Q: The target is a GINS subunit domain-containing protein, with this sequence: MLITRTSIKDEDFVFENTPVKIVVNRTCPEIELVGLKTEAFQEGKEYEVKFWIADELEKAGIAHIRDEELLDAVKLHKLHWKERVQSVKQFAPLLEDFYPRLRRYLSRLKEDAVKNPEKMKEYDRASRLSRDIVNCRLKKIVSLASAPAQTNQFLKNLTREERAIYERLHDIISEWRTKILKVEAES

The starting minibinder has this sequence: MKLLYALERRLNREIAYIDNKLREGKPIPEKGEKAYRWLKRFAKPFYKYLKKAEKEYRRRRGQ

Predicted structure:
């Protein structure tokens, strides 16, 4: 069976074009190029738009994305704890689009940090937690990839990006193991 | 004013991703197919670029 490997850019594209709910903070004229309804956005009303559109509306102060749609410090701390308490053979559940969401979250904190030193501390904290989560999961992925046989049981708990690196690592290690143990046949 | 420029810039980045995939002969991810169809329909000024790239992609695959 041919397994199609995904790229980080592919996951970003999919996420950025995922619909998300916004609440409009102030009335805005009709915007033709964004595929919105023919009427303008009305203050206090909820709409569903592509994530990349929602991002720009929020930056402009026109709308805000509901908090439950976004990562935040509380959610990141909870995930860090969940991953750290798992055994070396288990992964905390992640949304399939976790890494695009994480990159967005960190990018927004970094942008805000330019204007506000307190936000720089928040960015630094979030960045450290994110590295620790990734490193913890990567250690487990490397361990699984080192096993002589593939174990499909744990693959369902990996994101597509993580499965891609697992498959590549397993292929490299398996090839090396075969070569290092190769015994020339007589005759 | 600022918003329209920002939205156009982001739209152009989405179109560039698609153009790159088609020029490289690589598939659009299955979960991105709906977004691809939406972008083609919505962004008519860019439709010409996408049609040209799609024609080349199909030709390469046609062997």
């Amino acid at each position: 069976m041919l397994i199609t490997r995904t790229s980080i850019k592919d996951e970003d594209f999919v996420f950025e074009n995922t619909p998300v709910k916004i609440v409009v903070n102030r009335t805005c004229p009709e915007i033709e190029l964004v595929g919105l309804k023919t009427e303008a956005f009305q203050e206090g009303k909820e709409y569903e738009v592509k994530f990349w559109i929602a991002d720009e509306l929020e930056k402009a102060g026109i709308a805000h994305i509901r908090d439950e749609e976004l990562l935040d410090a509380v959610k990141l701390h909870k995930l860090h704890w969940k991953e750290r308490v798992q055994s070396v053979k288990q992964f905390a559940p992640l949304l399939e689009d976790f890494y695009p969401r994480l990159r967005r979250y960190l990018s927004r904190l970094k942008e805000d940090a330019v204007k506000n030193p307190e936000k720089m501390k928040e960015y630094d904290r979030a960045s450290r937690l994110s590295r620790d989560i990734v490193n913890c999961r990567l250690k487990k992925i490397v361990s699984l990839a080192s096993a002589p046989a593939q174990t499909n049981q744990f693959l369902k708990n990996l994101t597509r990006e993580e499965r891609a690196i697992y498959e590549r690592l397993h292929d490299i290690i398996s090839e090396w193991r075969t070569k290092i143990l190769k015994v020339e046949a007589e005759s | 004013m600022k918003l329209l420029y920002a939205l156009e810039r982001r739209l152009n980045r989405e179109i560039a991703y698609i153009d790159n995939k088609l020029r490289e002969g690589k598939p659009i991810p299955e979960k991105g197919e709906k977004a691809y169809r939406w972008l083609k329909r919505f962004a008519k000024p860019f439709y010409k670029y996408l049609k040209k790239a799609e024609k080349e992609y199909r030709r390469r695959r046609g062997q």

A: Every structure and outcome here is predicted by computation rather than measured.

Q: What does Glu14→Phe do in the binder's first helix?

A: The candidate ranks about level with the start. Binder Glu14 hydrogen-bonds to target Asn17 and rests on Trp52, but sits near the like-charged Glu16. Phenylalanine lies against target Phe13, Glu16 and Trp52. Relief from repulsion may be offset by the lost hydrogen bond, and the start remains the parent sequence.

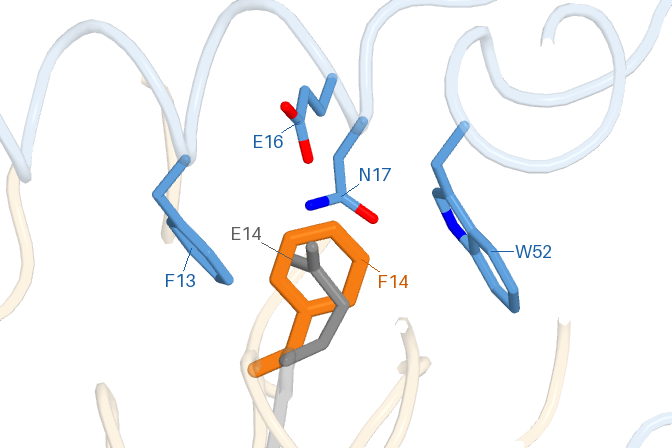
Glu14→Phe, with the old side chain gray, the new one orange, and target Phe13, Glu16, Asn17 and Trp52 blue. The close-ups each come from a single predicted structure, whose polar contacts are dashed; some don't hold up in repeat predictions, and the text doesn't count them.

Q: And Leu3→Met, early in that helix?

A: Predicted affinity is essentially unchanged. Leucine touches target Glu56 and Leu57, while methionine reaches Ile31, Ala60 and Ile62 instead. One nonpolar fit seems to substitute for another, and leucine stays.

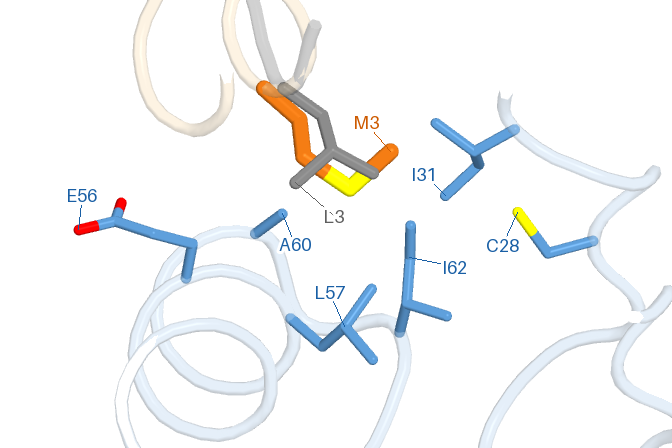
Leu3→Met among target Ile31, Glu56, Leu57, Ala60 and Ile62.

Q: What about Pro29→Lys, in the loop between the binder's helices?

A: It ranks far lower and is dropped. Binder Pro29 nestles against target Asp10 and Val14. With lysine there is no reliable binding arrangement, so new contacts cannot be read. Proline restricts the backbone, and that stiffness may help hold the loop in a shape that fits the target.

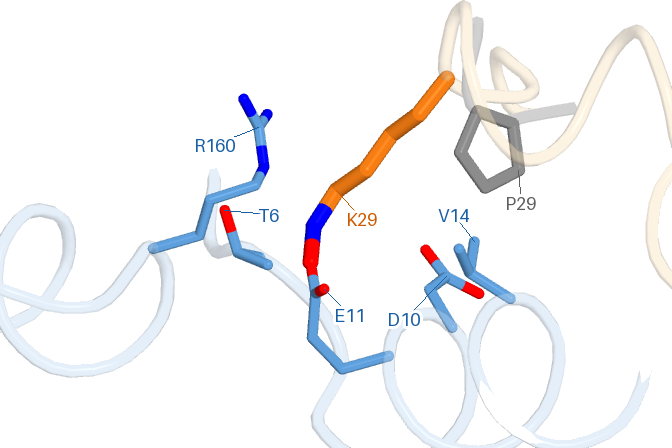
Pro29→Lys with target Thr6, Asp10, Glu11, Val14 and Arg160.

Q: How does Leu11→Trp fare in the first helix?

A: It underperforms in silico, so leucine stays. Leucine contacts target Leu33 and Trp52. Tryptophan keeps both, adds Gly35 and Leu36, and hydrogen-bonds to the backbone of target Val34. These extra contacts don't explain the loss, though the large ring may be awkward to accommodate.

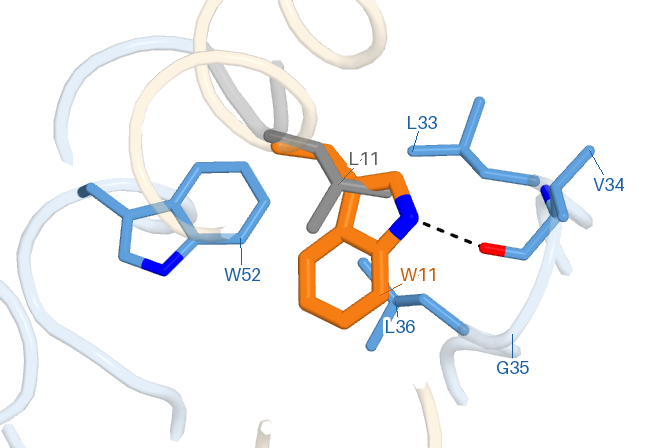
Leu11→Trp beside target Leu33, Val34, Gly35, Leu36 and Trp52.

Q: Back at binder position 14, what comes of Glu14→Asn?

A: Predicted affinity rises, and this candidate becomes the parent sequence. Asparagine keeps the hydrogen bond to target Asn17 and leans on Phe13 instead of Trp52. Binder Arg10 also gains a salt bridge to target Asp55, though that appears in the two neutral candidates too. The likelier benefit is that an uncharged amide preserves hydrogen bonding without repelling target Glu16.

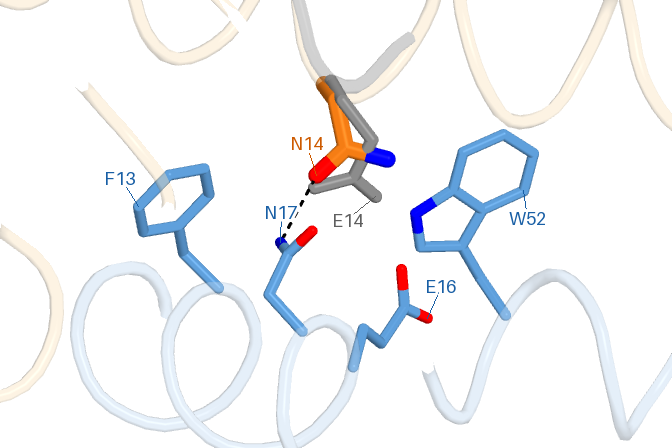
Glu14→Asn with target Phe13, Glu16, Asn17 and Trp52.

Q: What happens with Lys21→Ala, late in the first helix?

A: The mutation is expected to reduce affinity and is not kept. Lysine forms a salt bridge with target Asp10, whereas alanine makes no lasting contact. Binder Lys26 pairs with that aspartate instead, apparently without making up the difference.

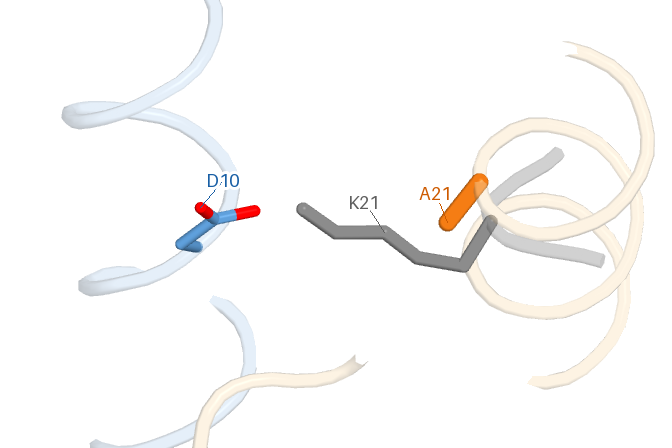
Lys21→Ala and target Asp10.

Q: And Leu11→Val in the same helix?

A: This is a predicted loss, and leucine stays. In the current parent sequence leucine touches target Trp52, and so does valine, so the contacts offer no explanation. Valine is shorter and less favorable in a helix. Since tryptophan also ranks lower, leucine's size and shape may suit this spot.

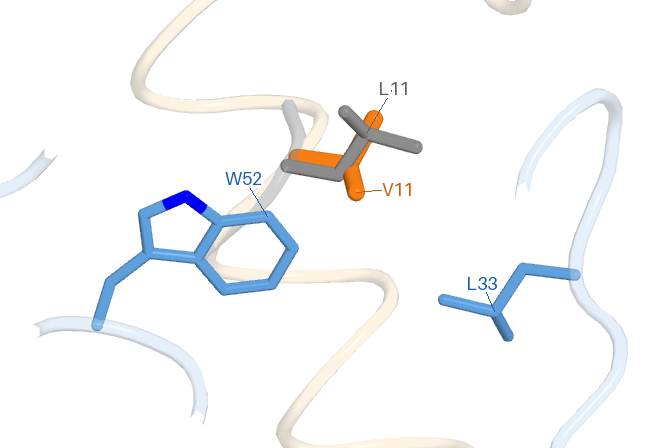
Leu11→Val near target Leu33 and Trp52.

Q: What does Gly32→Gln do, early in the binder's second helix?

A: It outperforms the parent sequence in silico and is carried forward alongside Asn14. Glycine only grazes target Phe13 and Val14, while glutamine lies against Asp10 and Phe13 and hydrogen-bonds to Asp10. Elsewhere, binder Asn14 gains a hydrogen bond to target Glu16, binder Tyr17 gains one to the backbone of target Asp10, and binder Leu39 meets target Trp52. Binder Leu7 and Pro29 give up some packing. Glutamine plausibly fills a gap and settles the binder into a slightly different seat.

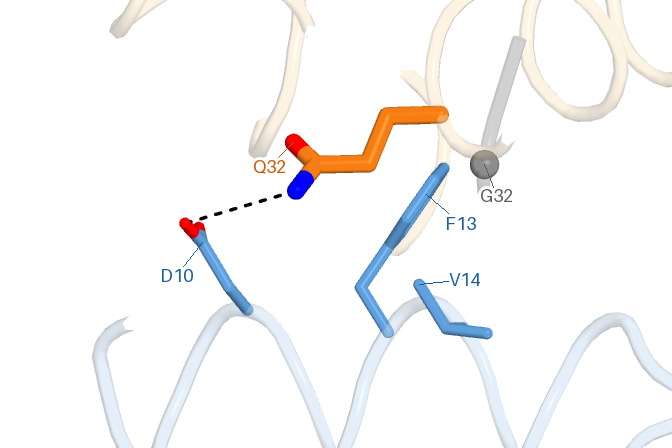
Gly32→Gln with target Asp10, Phe13 and Val14.

Q: How about Leu7→Phe in the first helix?

A: The ranking hardly moves, so leucine remains. Phenylalanine keeps leucine's contacts with target Trp52, Ile53 and Glu56 and adds Leu33 and Leu57. However, binder Tyr49 loses its hydrogen bond to the backbone of target Pro29 and its packing against Glu30, which may cancel any benefit.

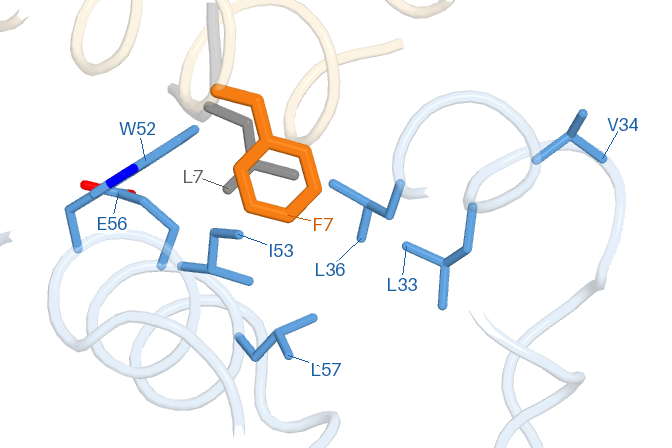
Leu7→Phe among target Leu33, Trp52, Ile53, Glu56 and Leu57.

Q: What is the result of Phe46→Trp in the second helix?

A: Predicted affinity falls sharply, and the mutation is discarded. Phenylalanine rests on target Val34, but tryptophan finds no stable partner. The contacts that binder Asn14, Tyr17 and Leu39 gain alongside Gln32 also disappear, while binder Leu7 returns to target Ile31 and Leu33. The larger ring may shift how the whole binder sits.

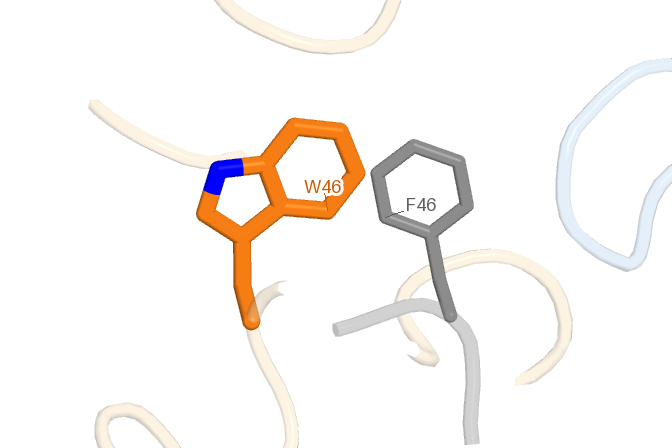
Phe46→Trp, with the old binder laid onto the new pose and no target residue close enough to draw.

Q: And Arg10→His in the first helix?

A: The candidate ranks on a par with the parent sequence, which keeps arginine. Arginine forms salt bridges with target Glu16, Asp55 and Glu56, but lies near the positive Lys59. Histidine retains the packing against target Trp52 and Glu56 and hydrogen-bonds to the latter. The salt bridges seem replaceable, perhaps because nearby repulsion and the cost of shedding water offset their attraction.

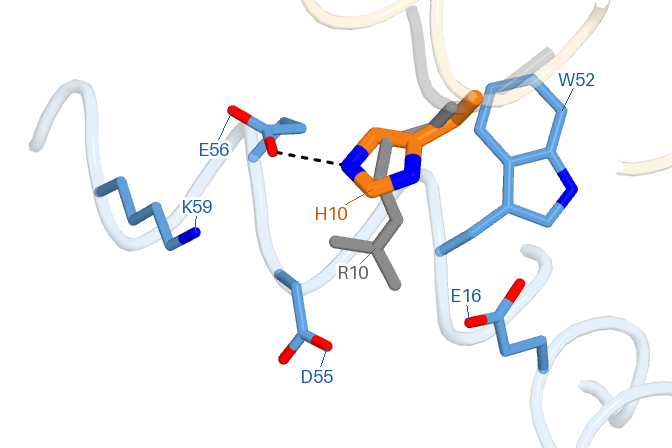
Arg10→His with target Glu16, Trp52, Asp55, Glu56 and Lys59.

Q: How does the binder respond to Asn14→Ile?

A: There is a large predicted loss, so asparagine stays. Isoleucine touches target Phe13 and Trp52, but its side chain cannot make asparagine's hydrogen bonds to Glu16 and Asn17. The salt bridge from binder Lys31 to target Glu96 also goes. Together with glutamate and phenylalanine, this suggests that the position is best served by hydrogen bonding without a negative charge.

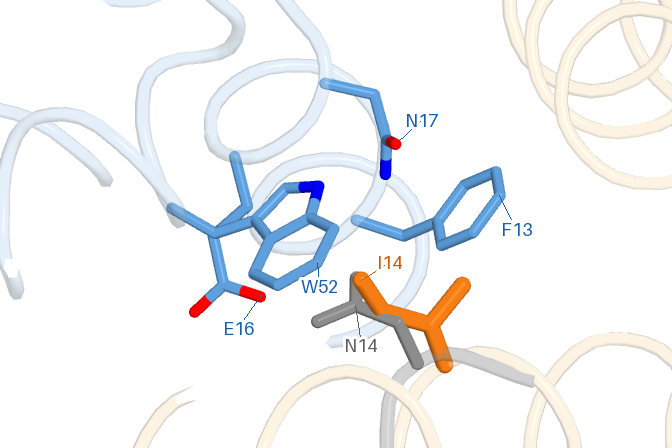
Asn14→Ile beside target Phe13, Glu16, Asn17 and Trp52.

Q: What about Tyr49→Phe in the second helix?

A: Predicted affinity holds about steady, and tyrosine is retained. Removing the hydroxyl removes hydrogen bonds to the backbone of target Pro29 and Glu30. The ring also leaves target Val34 but still covers Glu30 and Leu33. Those hydrogen bonds apparently add little net benefit.

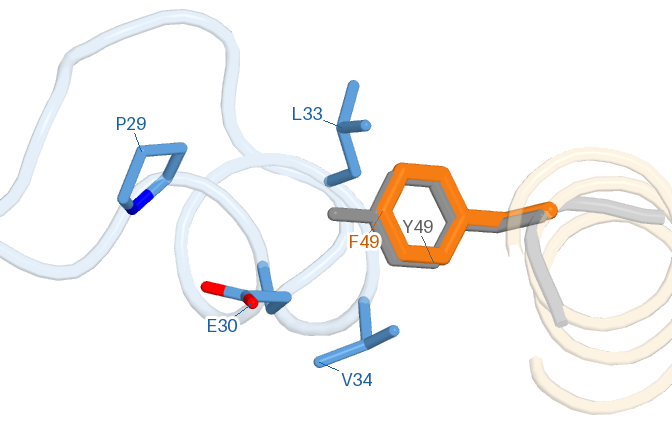
Tyr49→Phe with target Pro29, Glu30, Leu33 and Val34.

Q: What comes of Pro27→Glu in the binder's connecting loop?

A: It makes no clear difference in silico and is not adopted. Neither residue keeps a consistent contact with the target, although binder Phe42 loses touch with target Val34. Lying outside the interface may be why this proline tolerates the change.

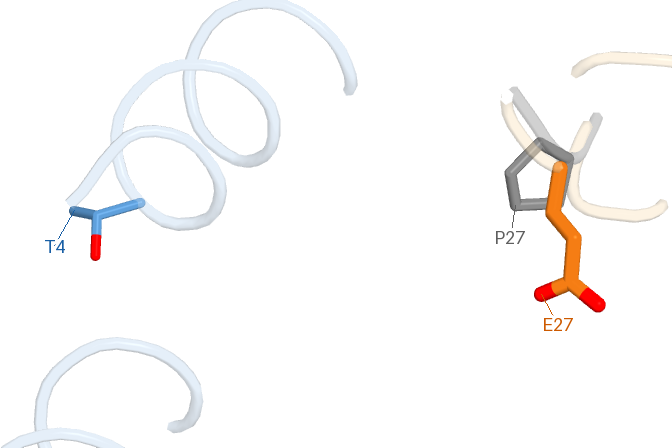
Pro27→Glu and target Thr4.

Q: And Gln32→Asn in the second helix?

A: This candidate ranks much lower, so glutamine stays. Asparagine touches target Phe13 and Val14 but loses glutamine's hydrogen bond and packing with Asp10. The hydrogen bonds from binder Asn14 to target Glu16 and from binder Tyr17 to the target Asp10 backbone also vanish. The amide is the same on a chain one carbon shorter, so reach probably matters, which fits glycine's lower rank too.

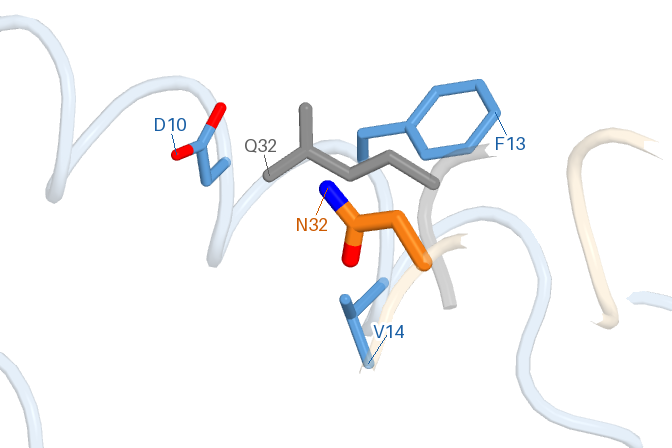
Gln32→Asn near target Asp10, Phe13 and Val14.

Q: How does Leu39→Phe fare in that helix?

A: It is expected to reduce affinity greatly and is set aside. Phenylalanine keeps leucine's contacts with target Phe13 and Trp52 and adds Asn17. Yet binder Gln32 no longer packs against target Asp10, binder Lys31 loses its salt bridge to target Glu96, and binder Tyr49 loses its bond to the target Pro29 backbone. Extra bulk at the center may pry other parts of the interface loose.

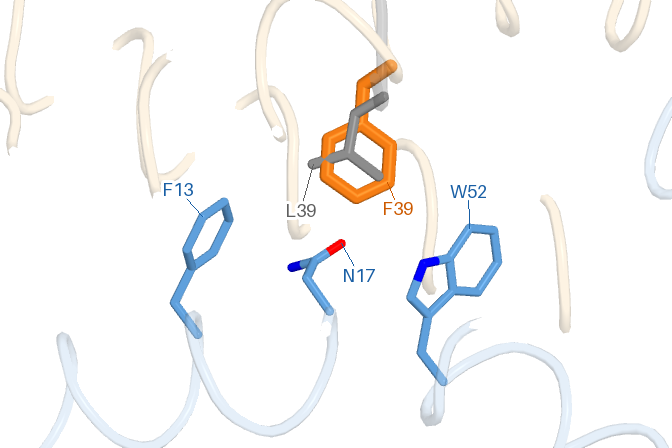
Leu39→Phe with target Phe13, Asn17 and Trp52.

Q: What does Met1→Pro do at the binder's amino terminus?

A: The ranking is about the same, and the parent sequence stands. Methionine only brushes target Glu30, and proline has no persistent contact. The link from binder Lys31 to target Glu96 and that from binder Tyr49 to target Pro29 are lost here too, so their loss alone is unlikely to explain the Leu39→Phe result.

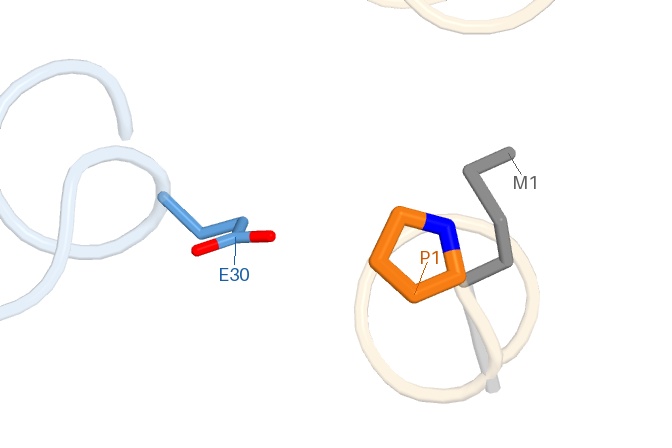
Met1→Pro and target Glu30.

Q: And Phe46→Tyr in the second helix?

A: It underperforms by a wide margin in silico, and phenylalanine stays. Tyrosine gives up the contact with target Val34 and finds no steady replacement. Farther away, binder Asn14 loses its hydrogen bond to target Glu16, and binder Tyr17 and Gln32 lose bonds to target Asp10. Tyrosine and tryptophan both add size and a polar group, either of which might disturb the binder's seating.

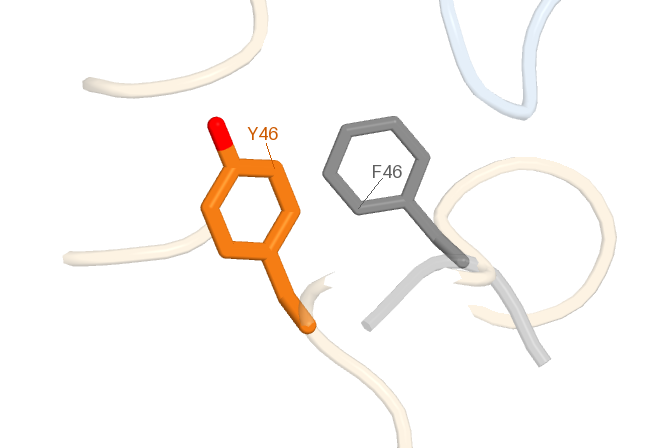
Phe46→Tyr, with the old binder overlaid on the new pose and no target residue near enough to show.

Q: Which design ranks highest overall?

A: The candidate carrying Glu14→Asn and Gly32→Gln does. It ranks far higher than the start, and its interface is predicted with confidence. Its sequence is: MKLLYALERRLNRNIAYIDNKLREGKPIPEKQEKAYRWLKRFAKPFYKYLKKAEKEYRRRRGQ

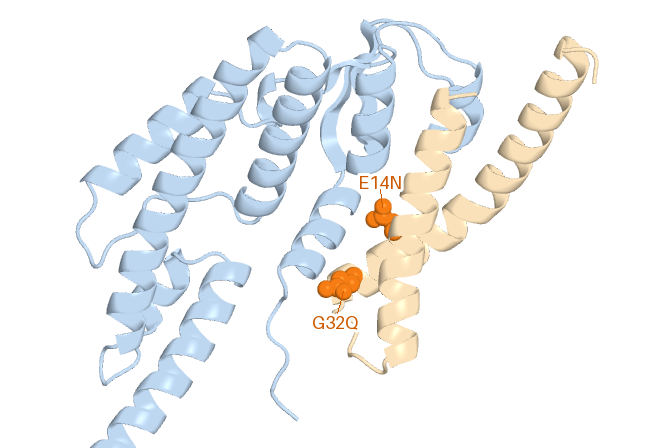
The whole final complex, with the target pale blue, the binder pale orange, and the side chains from Glu14→Asn and Gly32→Gln as orange spheres.

Q: What does this target want from a binder?

A: The predictions favor two helices that cover target Phe13 and Trp52 with nonpolar side chains while offering polar partners to Asp10, Glu16 and Asn17. On the binder, that means a neutral asparagine at 14, a glutamine at 32 long enough to reach target Asp10, and a lysine at 21 to pair with that same aspartate. Binder Tyr17, Ile18, Ala35 and Phe42 also line the modelled interface, though no candidate tests them.

For packing, the predictions favor leucine at binder positions 11 and 39, proline at 29, and phenylalanine at 46 against target Val34. Binder positions 1, 3, 7, 10, 27 and 49 each tolerate the one alternative tried, with no predicted gain. The choices to avoid are an acidic or purely nonpolar residue at 14, shorter side chains at 11, 21 or 32, lysine at 29, and added bulk at 11, 39 or 46, even where a larger side chain touches more of the target.